Designing a nanobody against a TusA family sulfurtransferase

The chemical problem at this site is that greasy and charged groups sit side by side. The target, a TusA family sulfurtransferase from Candidatus Acidulodesulfobacterales, offers a strand rich in leucines and glutamates next to a helix carrying both acidic and basic side chains. A binder has to cover the hydrocarbon without leaving the nearby charges short of water or a partner. The structures and binding effects described here, however believable, are all computed predictions and not measurements.

Target sequence: MDNNRKIDITGMCCSVPIIKISRELKDMQSGDILLALSDKVSMENDIPAFCRQSGNELLGLETSEQDQKLPEGTIAFYIKKG

Starting nanobody, 125 residues: QVQLQESGGGLVQPGGSLRLSCAASGFTVRHYTMGWFRQAPGKEREFVAASAVIIETTNYADSVKGRFTISTDNAKNTVYLQMNSLNSGDTAVYYCAARRGFTEGIPRPEGYKYWGQGTQVTVSS

Folding the sequences together gives this model.
Amino acid sequence: MDNNRKIDITGMCCSVPIIKISRELKDMQSGDILLALSDKVSMENDIPAFCRQSGNELLGLETSEQDQKLPEGTIAFYIKKG
Amino acid sequence: QVQLQESGGGLVQPGGSLRLSCAASGFTVRHYTMGWFRQAPGKEREFVAASAVIIETTNYADSVKGRFTISTDNAKNTVYLQMNSLNSGDTAVYYCAARRGFTEGIPRPEGYKYWGQGTQVTVSS
């Protein structure tokens, strides 16, 4: 899945990943796609919740099993700026 | 080696119920939009129901709303279609399908990449 920007939130805890996602989206144009690379299972709950609350759209996820260019143990979240 | 395997089809009387199952392998159903489609003889394949669990979204065709329920069991990597109050118009081959992404809009068969072989549901008059 294509993207306009990528951020690496691997190794981050607590609210920091969501804050970084929010900051990056503020610098993007409506319709642009952000790839957020995560190594935390909790982001499968937190990122969809953030998208619902912030008016951004979660377009999908890809794991390293689905896309072998991704580092093992990671999940790429594709977020469309609303 | 993605596979979708439907089961649970059969012959049922009008007003009866069936539960279809779709066991998936080669991908995690929670990360996909999962759908059920059906095709009656001489008709085009039509949308029945879809679920994107991670964004908490389900959609149903108008003809099945209130009678059919799509659900998932993430631990078993399996999607279900509970079909209640069946009538002769529900007779069809039912297909499980999967697509990437969680888009809104009318679910078209062309957007789905993976398909099962289908299971026959027959509602006798």

Numbering runs sequentially along each chain, not by an antibody scheme. In the starting model, the binder's CDR1 uses Arg30 and His31 to engage target Glu44, while Tyr32 rests against target Gln66. In CDR2, Ile54 and Ile55 lie on target Leu61 and Leu58 respectively, and Glu56 pairs with target Arg52. In CDR3, Arg100 pairs with target Glu62, and Phe102 lies along the target strand from Leu58 to Leu61. Each trial makes its substitutions in the current lead, meaning the best design so far, and is compared with it.

Trial 1. With p.Ile55Asp in CDR2, predicted binding is greatly reduced. Ile55 normally rests against target Leu58, and the variant cannot be placed on the target with any confidence. A carboxylate is costly to strip of water and gains nothing from a leucine, which is a likely explanation. The starting design remains the current lead.

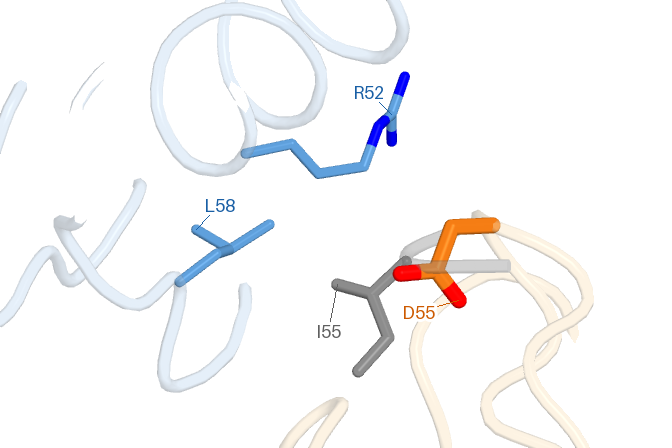
p.Ile55Asp overlaid on the earlier pose near target Arg52 and Leu58, with the old side chain gray, the new one orange and target residues blue. Throughout, dashed lines are the polar contacts of just the one model drawn; the text goes by what most predictions agree on, which may be fewer bonds.

Trial 2. The CDR2 substitution p.Ile54Met is predicted to weaken binding severely. Ile54 fits against target Glu44, Pro48 and Leu61, bridging helix and strand, whereas the methionine variant has no reliable binding mode. Both residues are hydrophobic and similar in volume, so shape probably matters here: a long, flexible chain may be a poor stand-in for a compact, branched one. Ile54 stays.

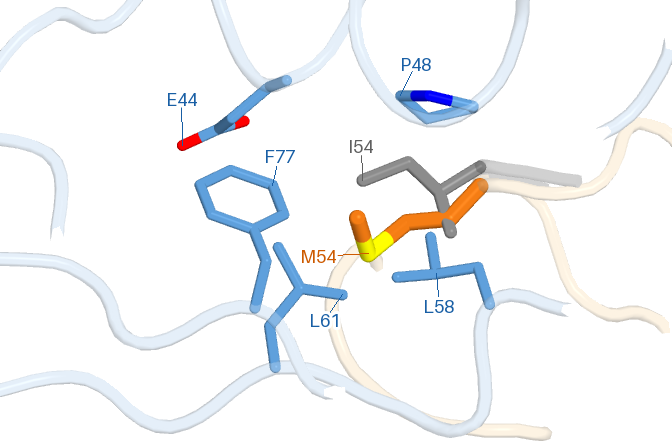
p.Ile54Met overlaid on the earlier pose, with target Glu44, Pro48, Leu58, Leu61 and Phe77.

Trial 3. Combining p.Tyr32Gln in CDR1 with p.Phe102Trp and p.Glu104Tyr in CDR3 gives what is expected to be a much weaker binder. In the current lead, Tyr32 meets target Gln66, Phe102 covers the strand and hydrogen bonds backbone to backbone with target Leu59, and Glu104 has no lasting contact. No dependable complex emerges for the variant. Losing the tyrosine ring or crowding the strand with an indole could each do harm, but the trial cannot separate the causes. None of the substitutions is kept.

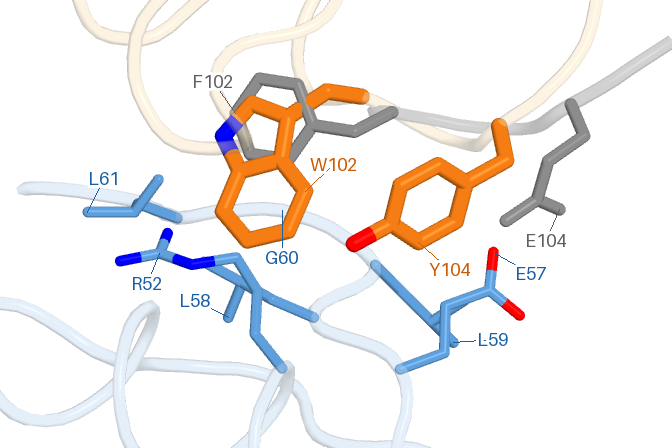
p.Phe102Trp and p.Glu104Tyr overlaid on the earlier pose, beside target Arg52 and Glu57 through Leu61.

Trial 4. For p.His31Met in CDR1 together with p.Phe102Ser and p.Thr103Val in CDR3, predicted binding is far weaker. His31 hydrogen bonds to target Glu44 and leans on Leu61, while Thr103 only grazes target Glu57. Methionine cannot supply that hydrogen bond, and serine offers little of the surface that Phe102 lays over the strand. Either loss might explain why the variant's placement is uncertain. The current lead stands.

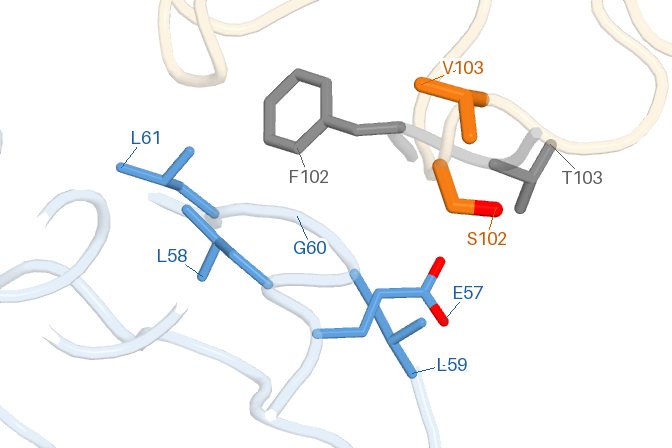
p.Phe102Ser and p.Thr103Val overlaid on the earlier pose, along target Glu57 through Leu61.

Trial 5. The set p.Arg30Asp, p.Tyr32Ala and p.Ile54Val, spanning CDR1 and CDR2, is predicted to weaken binding greatly. Arg30 forms a salt bridge with target Glu44, so aspartate would put like charges together. The other substitutions trim side chains that touch target Gln66 and the patch around Pro48 and Leu61. With no trustworthy model of the complex, these are suspects only, and the set is dropped.

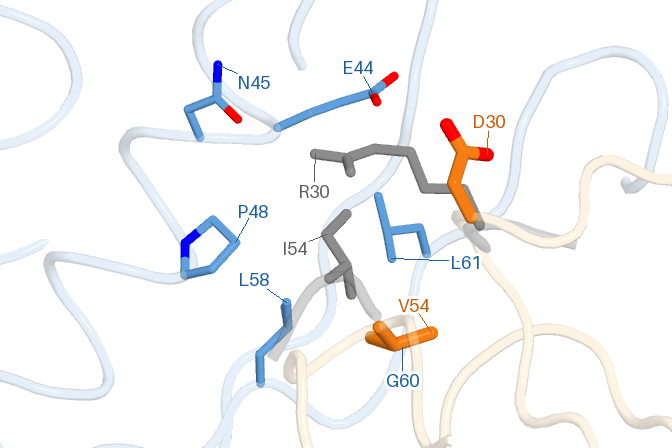
p.Ile54Val and p.Arg30Asp overlaid on the earlier pose, with target Glu44, Asn45, Pro48, Leu58 and Leu61.

Trial 6. With p.Tyr32Leu in CDR1 and p.Arg100Tyr in CDR3, predicted binding is improved. Leu32 only brushes target Gln66, but the new Tyr100 settles against that residue, giving up the arginine's salt bridge with target Glu62. Elsewhere, binder Thr103 gains contact with target Leu59, and Ile54 loses Leu61. One reading is that the job of covering Gln66 passes from one tyrosine to another, though that does not clearly account for a net gain. Both substitutions enter the current lead, with no way to divide the credit.

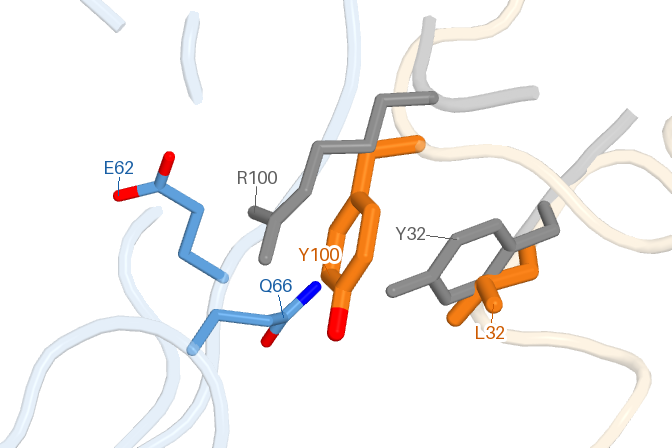
p.Arg100Tyr and p.Tyr32Leu, with target Glu62 and Gln66.

Trial 7. A variant carrying p.Phe27His, p.Ile55Tyr and p.Phe102Gln, one in each CDR, is expected to be a far weaker binder. Phe27 has only a glancing contact with target Glu65, whereas Ile55 and Phe102 both sit on the leucine-rich strand. A bulky phenol and a polar amide may suit that surface poorly, but the variant has no convincing pose in which to check. It is set aside.

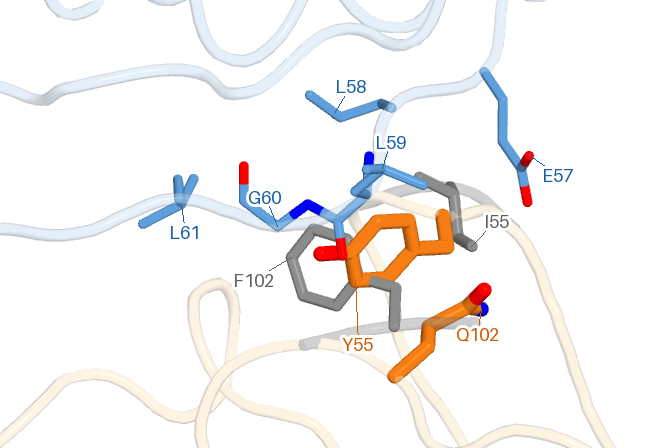
p.Phe102Gln and p.Ile55Tyr overlaid on the earlier pose, beside target Glu57 through Leu61.

Trial 8. When p.Gly26Ser and p.His31Arg in CDR1 accompany p.Ile55Leu in CDR2, predicted binding is sharply reduced. Ser26 skims target Glu65 as glycine does, and Leu55 still meets target Leu58. Arg31 turns the histidine's hydrogen bond with target Glu44 into a salt bridge but lets go of Leu61. Binder Ile54 regains Leu61, while Thr103 loses Leu59. These modest exchanges do not explain so large a drop, although they show that a new salt bridge is no guarantee of progress. The current lead is retained.

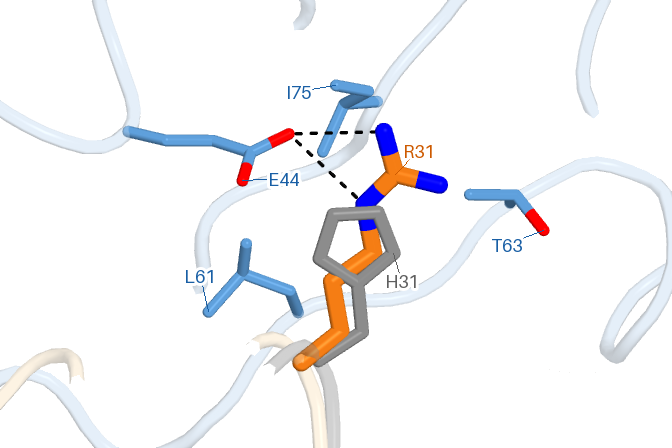
p.His31Arg, with target Glu44, Leu61, Thr63 and Ile75.

Trial 9. Pairing p.Arg30Asp with p.Ile55Tyr leaves predicted binding much weaker. In the current lead, Arg30 holds target Glu44 by both a salt bridge and a hydrogen bond to its backbone, and Ile55 covers target Leu58. The variant cannot be docked reliably. Charge repulsion and excess bulk are both plausible causes, but neither substitution is tested alone, and neither is carried forward.

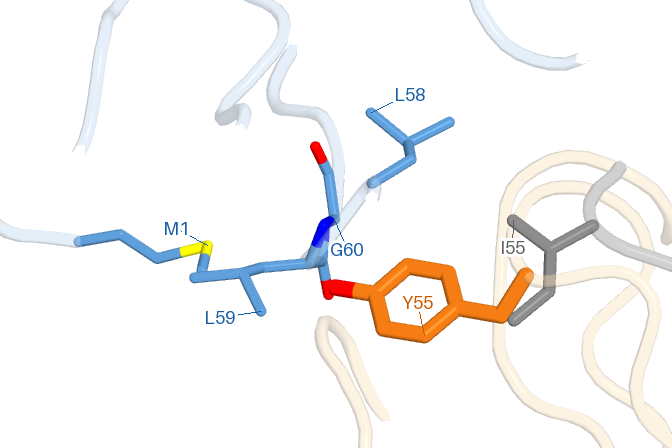
p.Ile55Tyr overlaid on the earlier pose, with target Met1, Leu58, Leu59 and Gly60.

Trial 10. With p.Gly101Gln in CDR3, predicted binding is essentially unchanged. Glycine lightly touches target Leu59 and Gly60, and glutamine just reaches Leu59. Elsewhere, binder Thr28 picks up hydrogen bonds to target Glu65 and Ile54 recovers Leu61, with no evident net benefit. The position appears to have room for a side chain, but the current lead keeps its glycine.

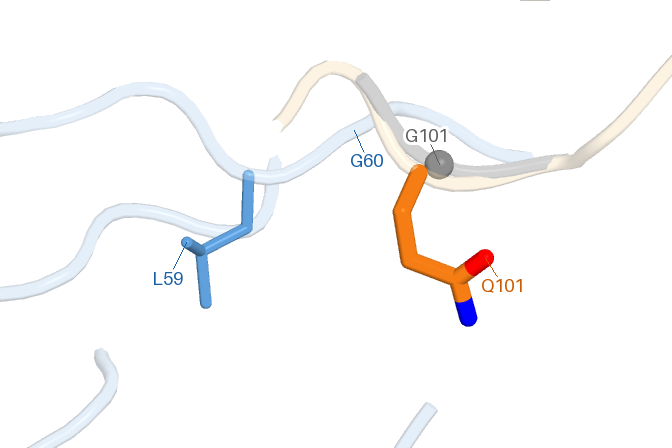
p.Gly101Gln, with target Leu59 and Gly60.

Trial 11. Together, p.Gly26His in CDR1 and p.Tyr100Arg and p.Gly101Gln in CDR3 are predicted to strengthen binding. The restored Arg100 trades the tyrosine's contact with target Gln66 for a salt bridge to Glu62 and a hydrogen bond to the Gln66 backbone. His26 stays at the fringe near target Glu65, and Gln101 skirts target Met1 and Leu59. Binder Thr28 gains a backbone hydrogen bond to Glu65, while Thr103 loses Leu59. Arginine's ability to serve a carboxylate and a carbonyl at once is an appealing explanation, but its effect is not isolated. All three substitutions join the current lead.

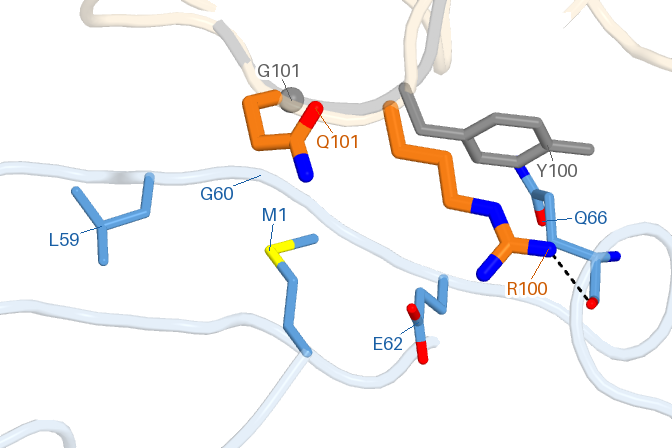
p.Tyr100Arg and p.Gly101Gln, with target Met1, Leu59, Gly60, Glu62 and Gln66.

Trial 12. Introducing p.Phe27Gln in CDR1 and p.Ile55His in CDR2 is predicted to weaken binding markedly. Phe27 is marginal to the interface, near target Glu65, while Ile55 lies against target Leu58, and the variant finds no well-defined position on the target. An imidazole is probably a poor partner for leucine. However, a phenylalanine at position 27 often supports the CDR1 loop itself, so its loss could also matter. Both original residues remain.

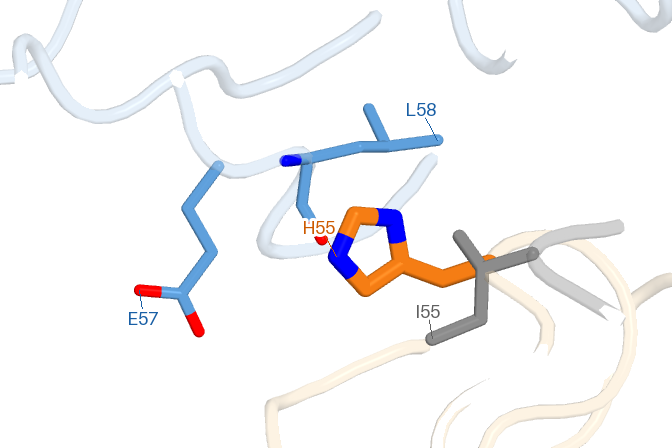
p.Ile55His, with target Glu57 and Leu58.

Trial 13. The CDR1 reversion p.Leu32Tyr is expected to give a much stronger binder. Where leucine scarcely reaches target Gln66, tyrosine sits against it. Binder His31 gains a backbone hydrogen bond to Gln66 and contact with target Ile75, and Gln101 forms a backbone-to-backbone hydrogen bond with target Leu61. In exchange, Thr28 loses its bond to Glu65, His31 leaves Leu61 and Ile54 leaves Pro48. The broad ring may steady Gln66 and help neighboring residues seat themselves. This single substitution becomes part of the current lead, and it cautions against crediting Leu32 for the gain in trial 6.

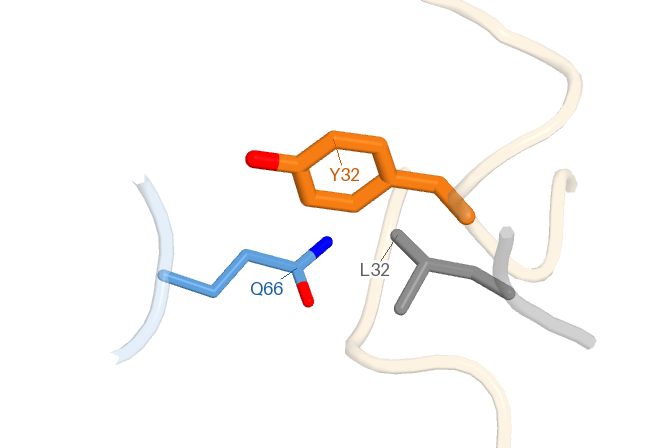
p.Leu32Tyr, with target Gln66.

Trial 14. With p.Ile54Pro in CDR2 and p.Arg100His in CDR3, predicted binding is heavily reduced. Pro54 keeps target Leu61 but loses Glu44. His100 hydrogen bonds to target Glu62 and touches Gln66, yet lacks the arginine's salt bridge and its bond to the Gln66 backbone. Binder Phe102 also slips off Leu61. Shorter reach at both positions may be responsible, and proline could also constrain the loop. The pair is discarded.

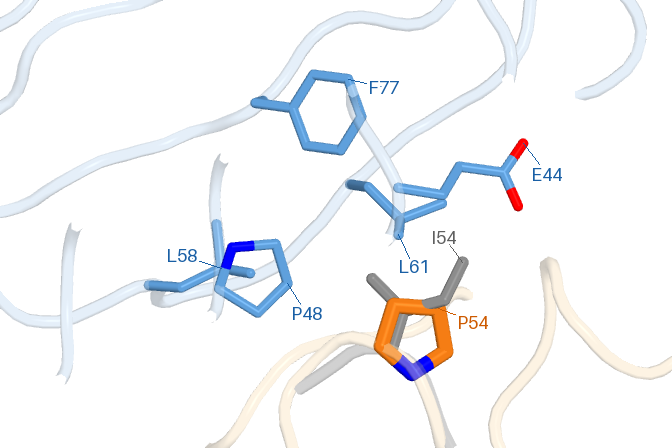
p.Ile54Pro, with target Glu44, Pro48, Leu58, Leu61 and Phe77.

Trial 15. For p.Tyr32Thr alone, predicted binding is far weaker. Threonine makes no sustained contact with the target, and the nanobody shifts. His31 loses target Thr63, Ile75 and its backbone bond to Gln66. New contacts of His31 with target Leu61, Gln101 with Met1 and Phe102 with Leu58 evidently do not compensate. As in trial 13, the tyrosine seems to organize its surroundings, and it stays.

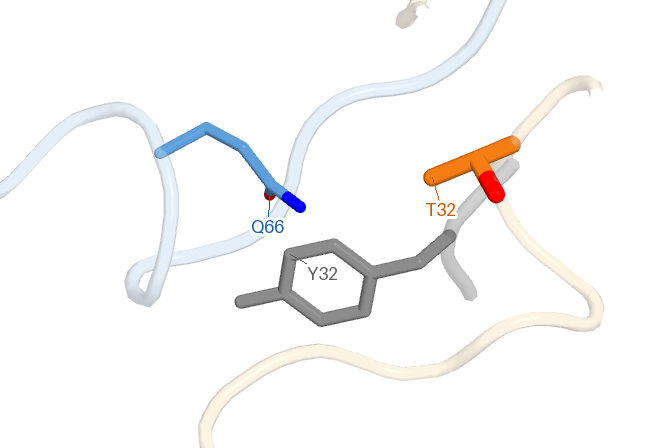
p.Tyr32Thr, with target Gln66.

Trial 16. The combination of p.Ile54Leu and p.Glu56Gly in CDR2 with p.Gln101Gly in CDR3 is predicted to weaken binding greatly. Leu54 retains target Leu61 but not Glu44, Gly56 forfeits the salt bridge to target Arg52, and Gly101 loses the backbone pairing and contact with Leu61. Binder Arg30 also loses a hydrogen bond to target Asn45, and His31 loses its hold on Gln66 and Ile75. His31 gains Leu61, and Phe102 gains Leu58 and a backbone bond with Leu59, but apparently too much is lost at once. None of the three is adopted.

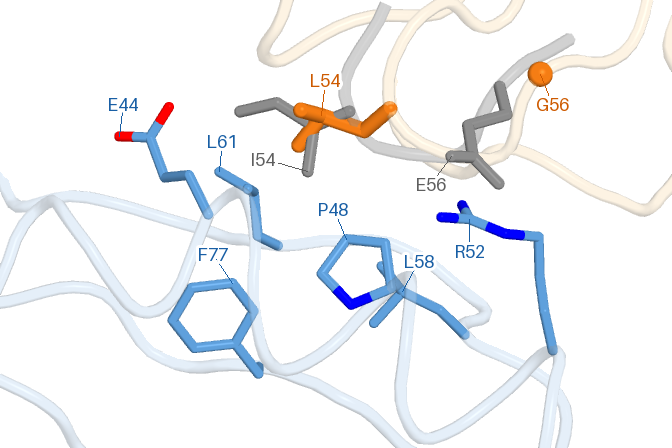
p.Ile54Leu and p.Glu56Gly, with target Glu44, Pro48, Arg52, Leu58, Leu61 and Phe77.

The best design overall comes from trial 13. Its interface is modelled with confidence, and it is expected to be a much stronger binder than the start. Because positions 32 and 100 return to their original residues, it differs only by p.Gly26His and p.Gly101Gln. Gln101 makes no difference alone in the background of trial 10, and His26 is never tested alone, so their separate contributions are unresolved.

Final sequence: QVQLQESGGGLVQPGGSLRLSCAASHFTVRHYTMGWFRQAPGKEREFVAASAVIIETTNYADSVKGRFTISTDNAKNTVYLQMNSLNSGDTAVYYCAARRQFTEGIPRPEGYKYWGQGTQVTVSS

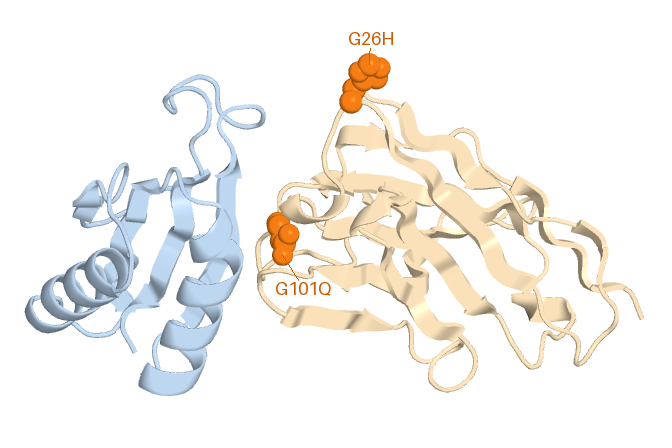
The final complex, with the target pale blue, the binder pale orange and the side chains that differ from the start as orange spheres.

For this target, the predictions favor a hydrophobic center bordered by matched charges. The clearest preferences, backed by single substitutions, are binder Tyr32 against target Gln66, Ile54 between target Glu44 and Leu61, and Ile55 over target Leu58. CDR3 lies along the target strand, with Phe102 covering Gly60 through Glu62 and reaching Met1 and Tyr78, while Gln101 and Thr103 pair with the backbone of Leu61 and Leu59. Around this center, the favored design places Arg30 and the hydrogen bonding His31 at target Glu44, Glu56 at target Arg52, and Arg100 at target Glu62, although tyrosine can serve at 100 alongside Leu32. Support for these charged and polar positions, and for Phe102, comes from combined substitutions and is less direct.

The predictions argue against smaller, nonaromatic residues at 32 once Arg100 is in place, against aspartate at 55, and against assuming that another hydrophobe can replace Ile54. More tentatively, they disfavor an acid at 30, rings at 55, removing the acid at 56, and exchanging Phe102 for anything larger or more polar.